The target is a PqqD family protein from the bacterial candidate phyla, and the sequence used here may be one domain of it.

Target sequence: MKANQRFRTRKDLKGWVVYFESEGPLEMPELSAKVIEQLSEEKNRDELIAFVKENYPDANAEAEVDEIIETLSNFSLLSL

The binder is an 86-residue helical minibinder.

Starting sequence: MEELIREIEELLEVVDEMEEEEGEESLVLSLAKRILRRLLREAERSGDDEEVERKLRKKFRKIKYSVRIFYRRYKRRREEEDEDDN

Modelled complex:
Amino acid sequence: MKANQRFRTRKDLKGWVVYFESEGPLEMPELSAKVIEQLSEEKNRDELIAFVKENYPDANAEAEVDEIIETLSNFSLLSL
Amino acid sequence: MEELIREIEELLEVVDEMEEEEGEESLVLSLAKRILRRLLREAERSGDDEEVERKLRKKFRKIKYSVRIFYRRYKRRREEEDEDDN
């Protein structure tokens, strides 16, 4: 899976902002933005979970990744 | 179409309330707010076009589902966060 369009990310004072071509500024926590950054290339669920576990060891990696994947898919931002 | 407009406005109010409780935005809420506002403008422009309303309702249902799932997960996560650390 990967993002279905180009995007940019920008760090803000309280979090991150992601700009998709079809959707303007989307404010979100760092974890969400960093997972989306991984999807600039083809990744599978297990690779995203491993990324979250490595970089955010206190997070519930499976739950966070599944929420991000479901959200991106529901809003038509993800290629499977 | 006026019913769909009202439904969109109600969901936007729900999204705003959740953002106030969180103190920060999430990916789901940021997307929902932006897309719902766009759907609202399309609905207001389109009047009583039945085919446009059907298309907008399909998109609206996906957003509403995502917001409701997010809300239920959020409430449970605050109570059950330690259980997922097994």

The site on the target includes a strand running from Leu26 to Met28, nearby loop residues such as Lys14, Glu23, Pro29 and Leu77, and helical surface that includes Ser32 and the stretch from Glu67 to Phe75. Nothing here has been assayed: every structure and every effect on binding is a model's prediction. The starting design has no reliable placement on the target.

## Mutant 1: positions 27 and 28

Tyrosine in place of the binder's Leu27, with leucine in place of Val28, seems to diminish predicted affinity. Both mutations enlarge side chains in the second helix. Neither design docks convincingly, so contacts cannot explain the loss.

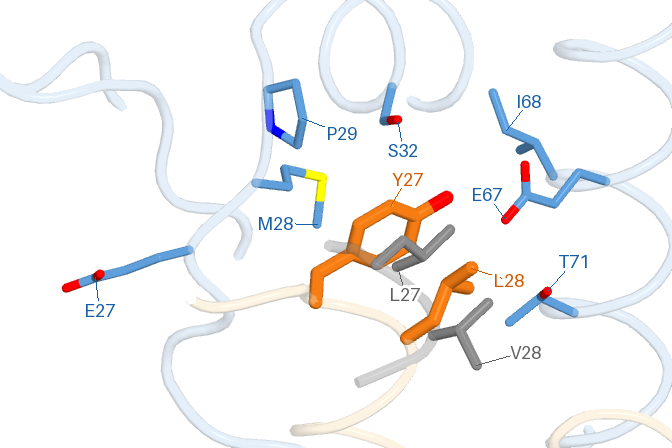
Tyr27 and Leu28 near the target's Met28, Ile68 and Thr71, with old side chains gray, new ones orange and target residues blue. Throughout, dashed lines are the polar contacts of just the one model drawn; the text follows the consensus of the predictions, so the two can differ.

## Mutant 2: positions 27 and 62

Predicted binding with phenylalanine in place of the binder's Leu27 and glutamine in place of Lys62 is worse than that of the starting design. One mutation adds a ring and the other removes a charge, but the placement remains too uncertain to interpret either.

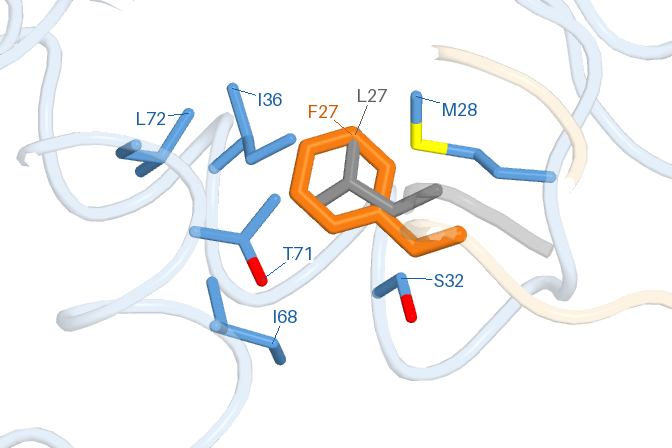
Phenylalanine in place of Leu27, with the target's Met28, Ile68 and Thr71.

## Mutant 3: position 34

Once tyrosine is introduced in place of the binder's Arg34, the predicted interaction stays about as strong. The model does now settle on a placement, with the ring against target residues Glu23 to Leu26 and a hydrogen bond to the backbone of the target's Gly24. These contacts bring no clear gain, and the starting design stays.

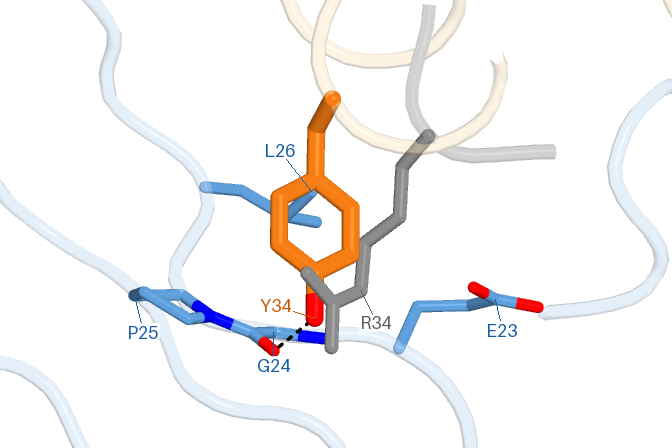
Tyrosine in place of Arg34, beside target residues Glu23 to Leu26.

## Mutant 4: positions 31 and 70

If tyrosine is put in place of the binder's Leu31 and asparagine in place of Phe70, binding is expected to be poorer. Both helical positions become more polar, but without a dependable docked structure the cause is unclear.

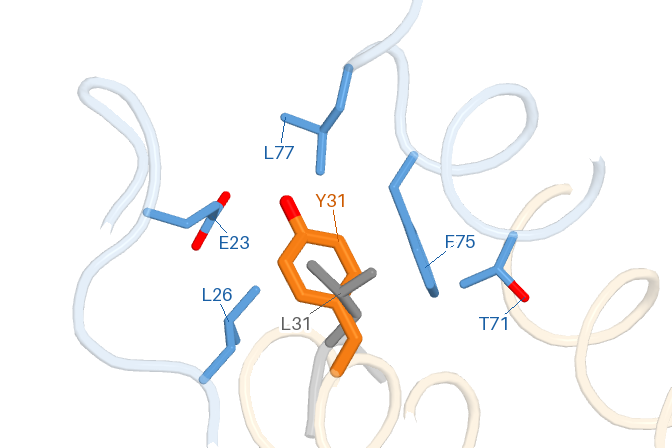
Tyrosine in place of Leu31, with the target's Leu26, Phe75 and Leu77.

## Mutant 5: positions 26 and 63

Putting alanine in place of the binder's Ser26 and aspartate in place of Ile63 loosens its predicted grip. A loop loses a hydroxyl and the third helix gains a charge. The docking is again too uncertain to offer an explanation.

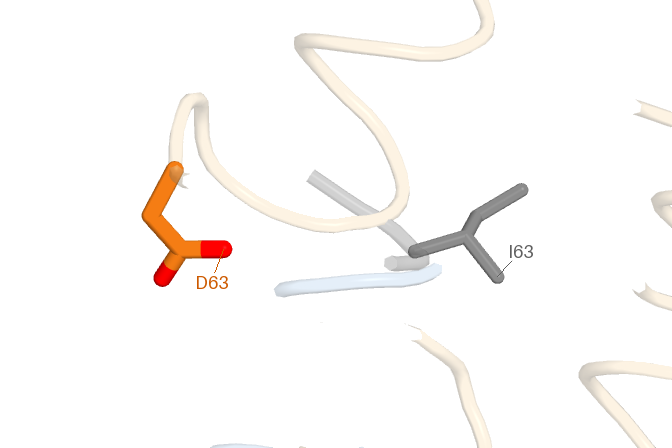
Aspartate in place of Ile63, with the old binder overlaid on the new pose and no target residue close enough to draw.

## Mutant 6: positions 34 and 35

Alanine in place of the binder's Arg34, with valine in place of Ile35, seems to enhance predicted affinity. The binder now has a defined position: Val35 rests against the target's Glu23 and Phe75, while Ala34 only grazes the target's Glu23 and Leu26. Smaller side chains may let the second helix approach more closely, though their contributions cannot be separated. This becomes the best design so far.

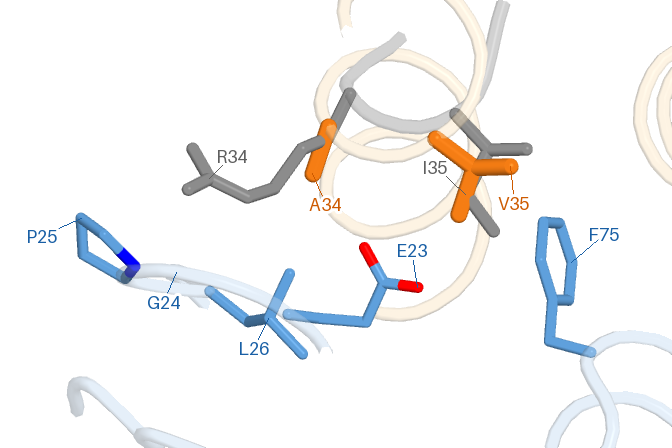
Alanine in place of Arg34 and valine in place of Ile35, near the target's Glu23, Leu26 and Phe75.

## Mutant 7: positions 25 and 65

Predicted binding with asparagine in place of the binder's Glu25 and glutamine in place of Tyr65 is on par with that of the best design so far. In the loop, Glu25 sits close to the like charge of the target's Glu27, whereas asparagine hydrogen-bonds to that residue. Gln65 loses tyrosine's faint contact with the target's Glu70 and Asn74. The effects may be small or may cancel, and neither mutation is kept.

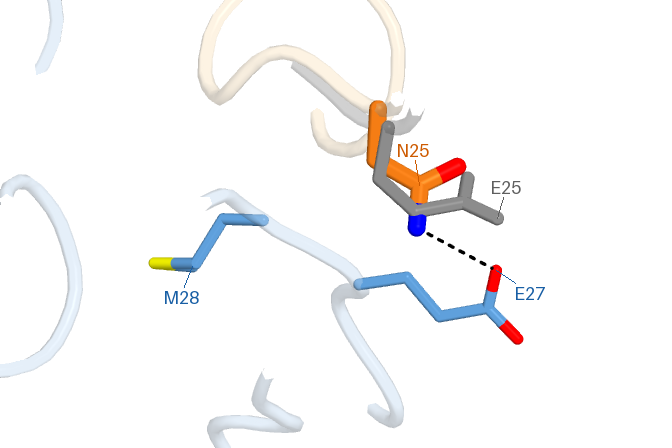
Asparagine in place of Glu25, beside the target's Glu27 and Met28.

## Mutant 8: positions 25 and 66

Once leucine is introduced in place of the binder's Glu25 and valine in place of Ser66, the predicted interaction strengthens. Leu25 removes the like-charge pairing and extends its packing from the target's Glu27 and Met28 to Pro29. Val66 gives up serine's hydrogen bond to the target's Asn74 and lies against both Asn74 and Phe75.

Elsewhere, the binder's Ser30 loses contact with the target's Leu26, and the binder's Arg73 loses a salt bridge to the target's Glu67. Added nonpolar packing plausibly outweighs these losses. Both mutations are carried forward.

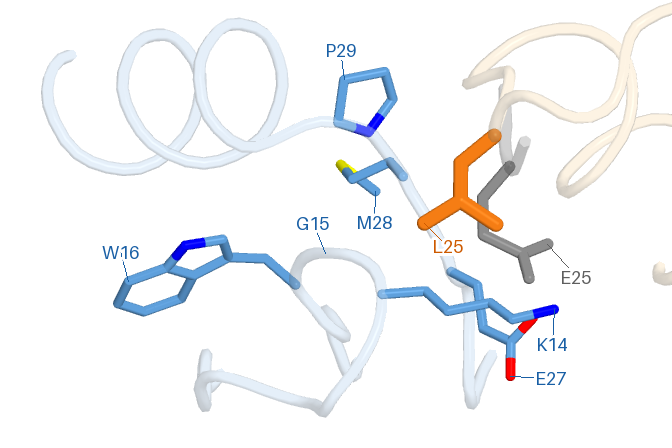
Leucine in place of Glu25, with the target's Glu27, Met28 and Pro29.

## Mutant 9: position 27

If phenylalanine is put in place of the binder's Leu27, binding is expected to be poorer. Leucine nestles among the target's Met28, Ile68 and Thr71. The ring keeps these neighbours and adds Ser32, so lost contact is not the cause. A rigid, bulkier group may fit this hollow less well.

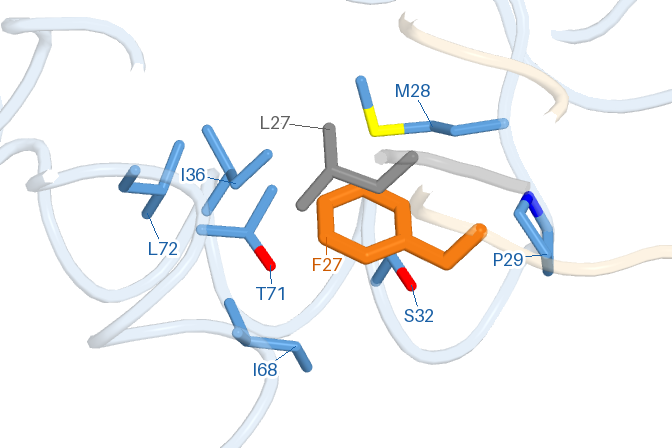
Phenylalanine in place of Leu27, among the target's Met28, Ser32, Ile68 and Thr71.

## Mutant 10: position 22

Putting valine in place of the binder's Glu22 greatly improves its predicted grip. Neither side chain makes lasting contact with the target from this position in the first helix, and the one new contact is between the binder's Leu27 and the target's Ser32. That hardly explains so large a gain. Removing a negative charge may help against an acidic site, or the adjoining loop may settle differently. This becomes the best design so far.

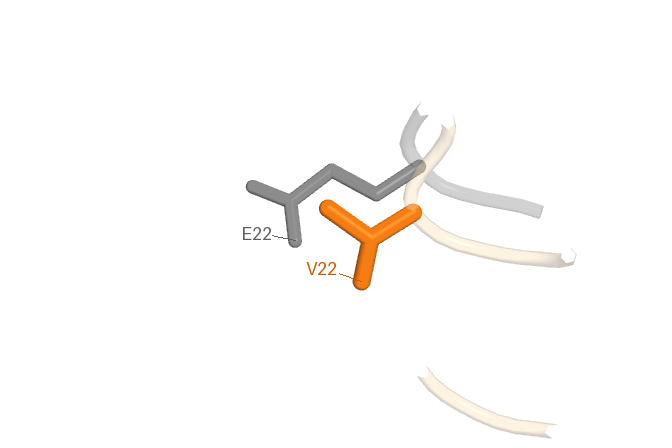
Valine in place of Glu22, with no target residue close enough to draw.

## Mutant 11: positions 25 and 27

Methionine in place of the binder's Leu25, with phenylalanine in place of Leu27, seems to diminish predicted affinity sharply. Met25 keeps leucine's target neighbours, which now include Lys14, and adds Gly15. Phe27 reaches the target's Ile36 and Leu72, and the binder's Val28 meets the target's Glu67. Touching more residues need not mean fitting better, and the two longer side chains may crowd the site.

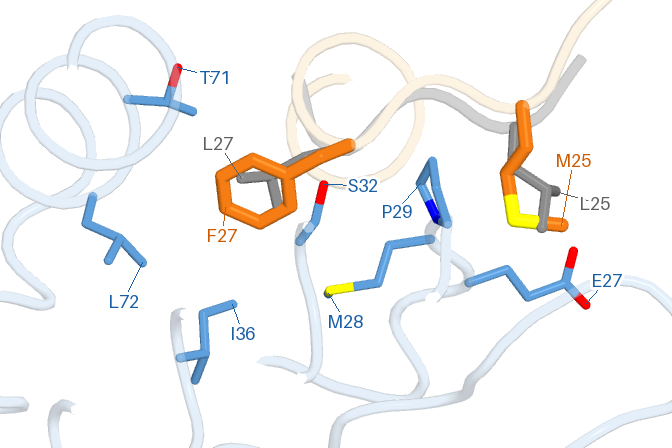
Methionine in place of Leu25 and phenylalanine in place of Leu27, near the target's Met28, Pro29, Ile36 and Leu72.

## Mutant 12: positions 27 and 65

Predicted binding with phenylalanine in place of the binder's Leu27 and isoleucine in place of Tyr65 is worse than that of the best design so far. Position 65 stays clear of the target with either side chain. Phe27 again extends to the target's Ile36 and Leu72, making it the likelier cause.

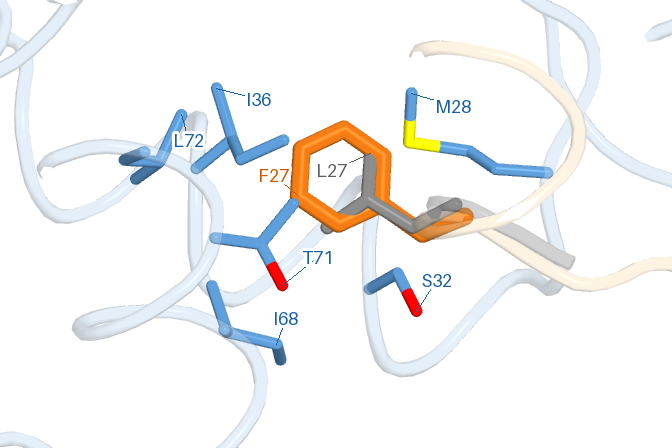
Phenylalanine in place of Leu27, with the target's Met28, Ile36 and Leu72.

## Mutant 13: position 27

Once phenylalanine alone is introduced in place of Leu27 in the Val22 binder, the predicted interaction weakens. Besides the ring's longer reach, the binder's Val28, Leu31 and Ile63 gain contacts with the target's Glu67, Glu23 and Phe75, respectively. This suggests that the binder shifts to accommodate the ring, and shows that this mutation suffices for a predicted loss.

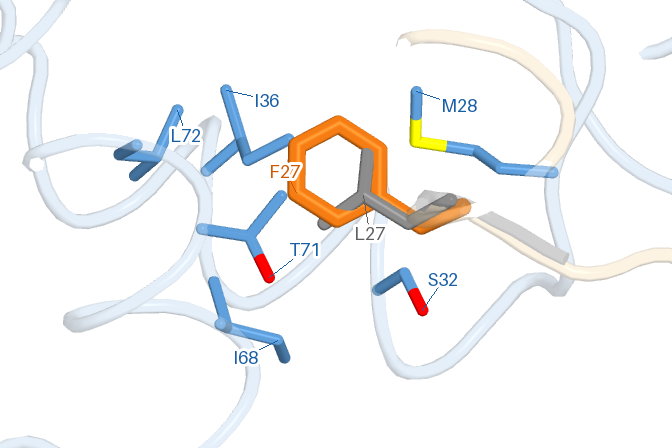
Phenylalanine in place of Leu27, among the target's Ser32, Ile36, Ile68 and Leu72.

## Mutant 14: positions 30 and 32

If valine is put in place of the binder's Ser30 and serine in place of Ala32, binding is expected to be poorer. Ser30 hydrogen-bonds to the backbone of the target's Glu27, while valine can only lean on that residue and on Leu26. Position 32 just brushes the target's Phe75 either way, and the binder's Leu27 loses contact with the target's Ser32. The missing hydrogen bond is a plausible cause.

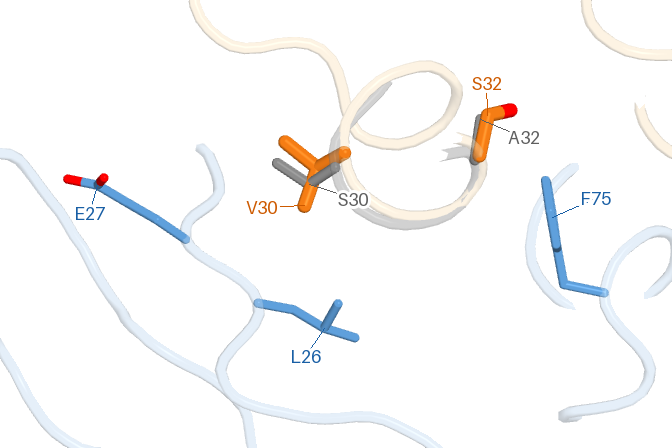
Valine in place of Ser30 and serine in place of Ala32, near the target's Leu26, Glu27 and Phe75.

## Mutant 15: position 30

Putting only valine in place of the binder's Ser30 loosens its predicted grip. The same hydrogen bond gives way to packing, and a new contact between the binder's Ala32 and the target's Phe75 does not compensate. The backbone of the target's strand appears to favor a small polar partner here.

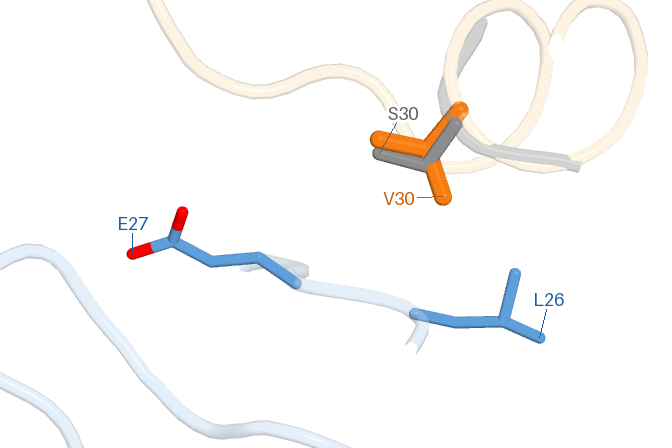
Valine in place of Ser30, against the target's Leu26 and Glu27.

## Mutant 16: positions 27 and 84

Phenylalanine in place of the binder's Leu27, with alanine in place of Asp84, seems to diminish predicted affinity. Position 84, near the chain's end, has no stable target contact before or after. The new contacts match those of mutant 13, so the ring probably accounts for the loss.

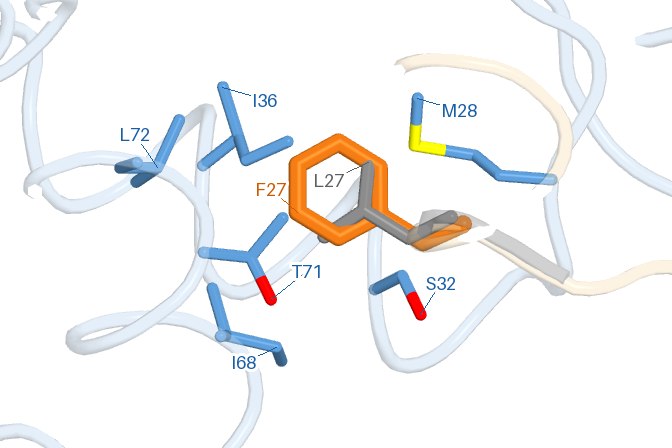
Phenylalanine in place of Leu27, with the target's Met28, Ile36, Thr71 and Leu72.

## Mutant 17: positions 30 and 35

Predicted binding with arginine in place of the binder's Ser30 and leucine in place of Val35 is far worse than that of the best design so far. Arg30 forms a salt bridge with the target's Glu27 but gives up the backbone hydrogen bond. Leu35 meets the target's Glu23 and Phe75 as valine does, with more bulk. Either larger side chain could disturb the seating of the second helix.

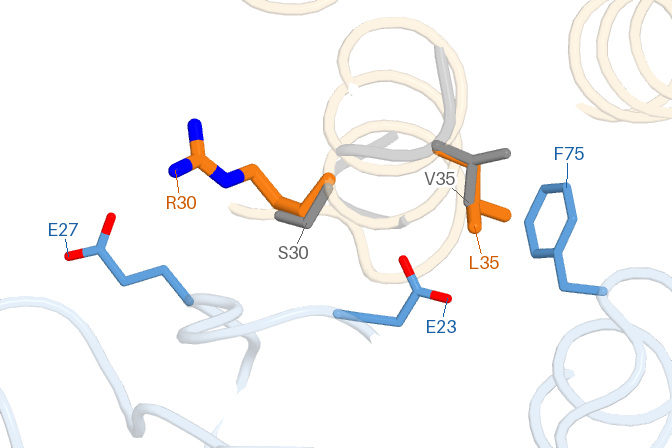
Arginine in place of Ser30 and leucine in place of Val35, with the target's Glu23, Glu27 and Phe75.

## Mutant 18: positions 28 and 38

Once asparagine is introduced in place of both the binder's Val28 and its Arg38, the predicted interaction weakens greatly. Asn28 sets a polar amide against the target's Thr71, and Asn38 reduces a salt bridge with the target's Glu23 to a hydrogen bond. Although some packing appears elsewhere, the binder's Val35 and Lys62 lose touch with the target's Glu23 and Asn74, respectively. Both mutations may contribute.

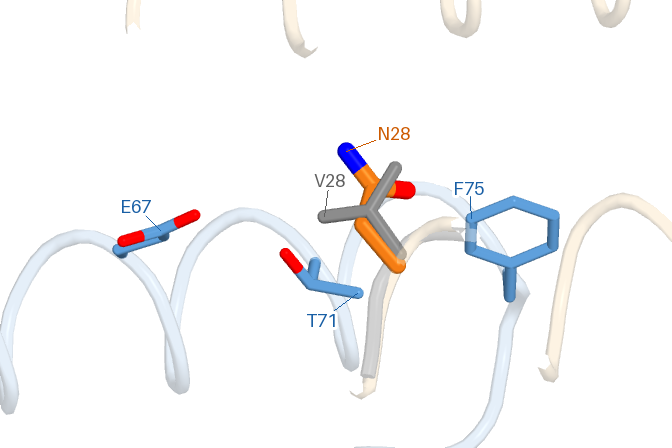
Asparagine in place of Val28, near the target's Glu67, Thr71 and Phe75.

## Mutant 19: positions 63 and 70

If serine is put in place of the binder's Ile63 and glutamate in place of Phe70, binding is expected to be far poorer. The original residues only skim the target's Phe75 and Glu67, respectively; serine instead grazes the target's Asn74, and glutamate makes no lasting contact. The binder also loses Leu25's packing on the target's Glu27, Val66's on Asn74, and Arg73's salt bridge to the target's Glu70. The two hydrophobic residues may help position the third helix, and the new charge may be repelled by the acidic surface.

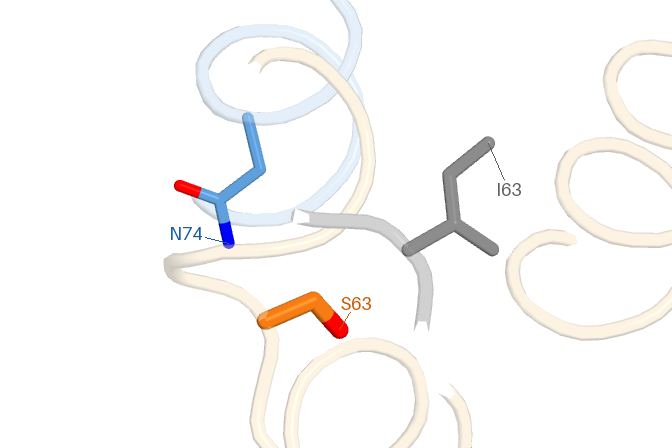
Serine in place of Ile63, near the target's Asn74, with the old binder overlaid on the new pose.

## The resulting design

The best design overall is mutant 10, which differs from the start by Val22, Leu25, Ala34, Val35 and Val66. It is predicted to bind far better, with a confidently modelled interface.

Final sequence: MEELIREIEELLEVVDEMEEEVGELSLVLSLAKAVLRRLLREAERSGDDEEVERKLRKKFRKIKYVVRIFYRRYKRRREEEDEDDN

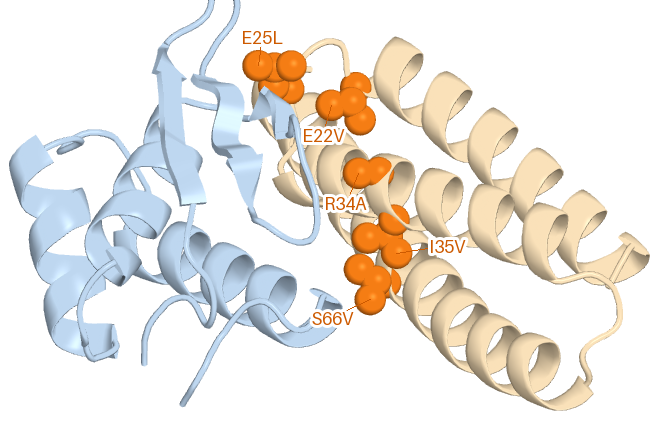
The final complex, with the target pale blue, the binder pale orange and the side chains that differ from the start as orange spheres.

## What this target wants

The predictions favor compact aliphatic side chains across the interface. The binder's Leu27 fits among the target's Met28, Ser32, Ile68 and Thr71, while Leu25 covers the target's Lys14 and Glu27 to Pro29. The binder's Val28 rests on the target's Thr71, and Leu31 on its Leu26, Phe75 and Leu77. The binder's Val35 and Val66 also meet Phe75, with Lys62 lying against the target's Asn74.

Among polar contacts, the predictions favor serine at binder position 30, hydrogen-bonded to the backbone of the target's Glu27. The binder's Arg38 and Arg73 complement the target's Glu23 and Glu70. Away from the contact surface, valine is strongly preferred to glutamate at binder position 22.

The clearest things to avoid are an aromatic ring at binder position 27 and loss of the serine at 30. Evidence from paired mutations, which is less certain, also argues against larger side chains at 35, polar ones at 28, 63 and 70, and acidic residues facing the target's glutamates.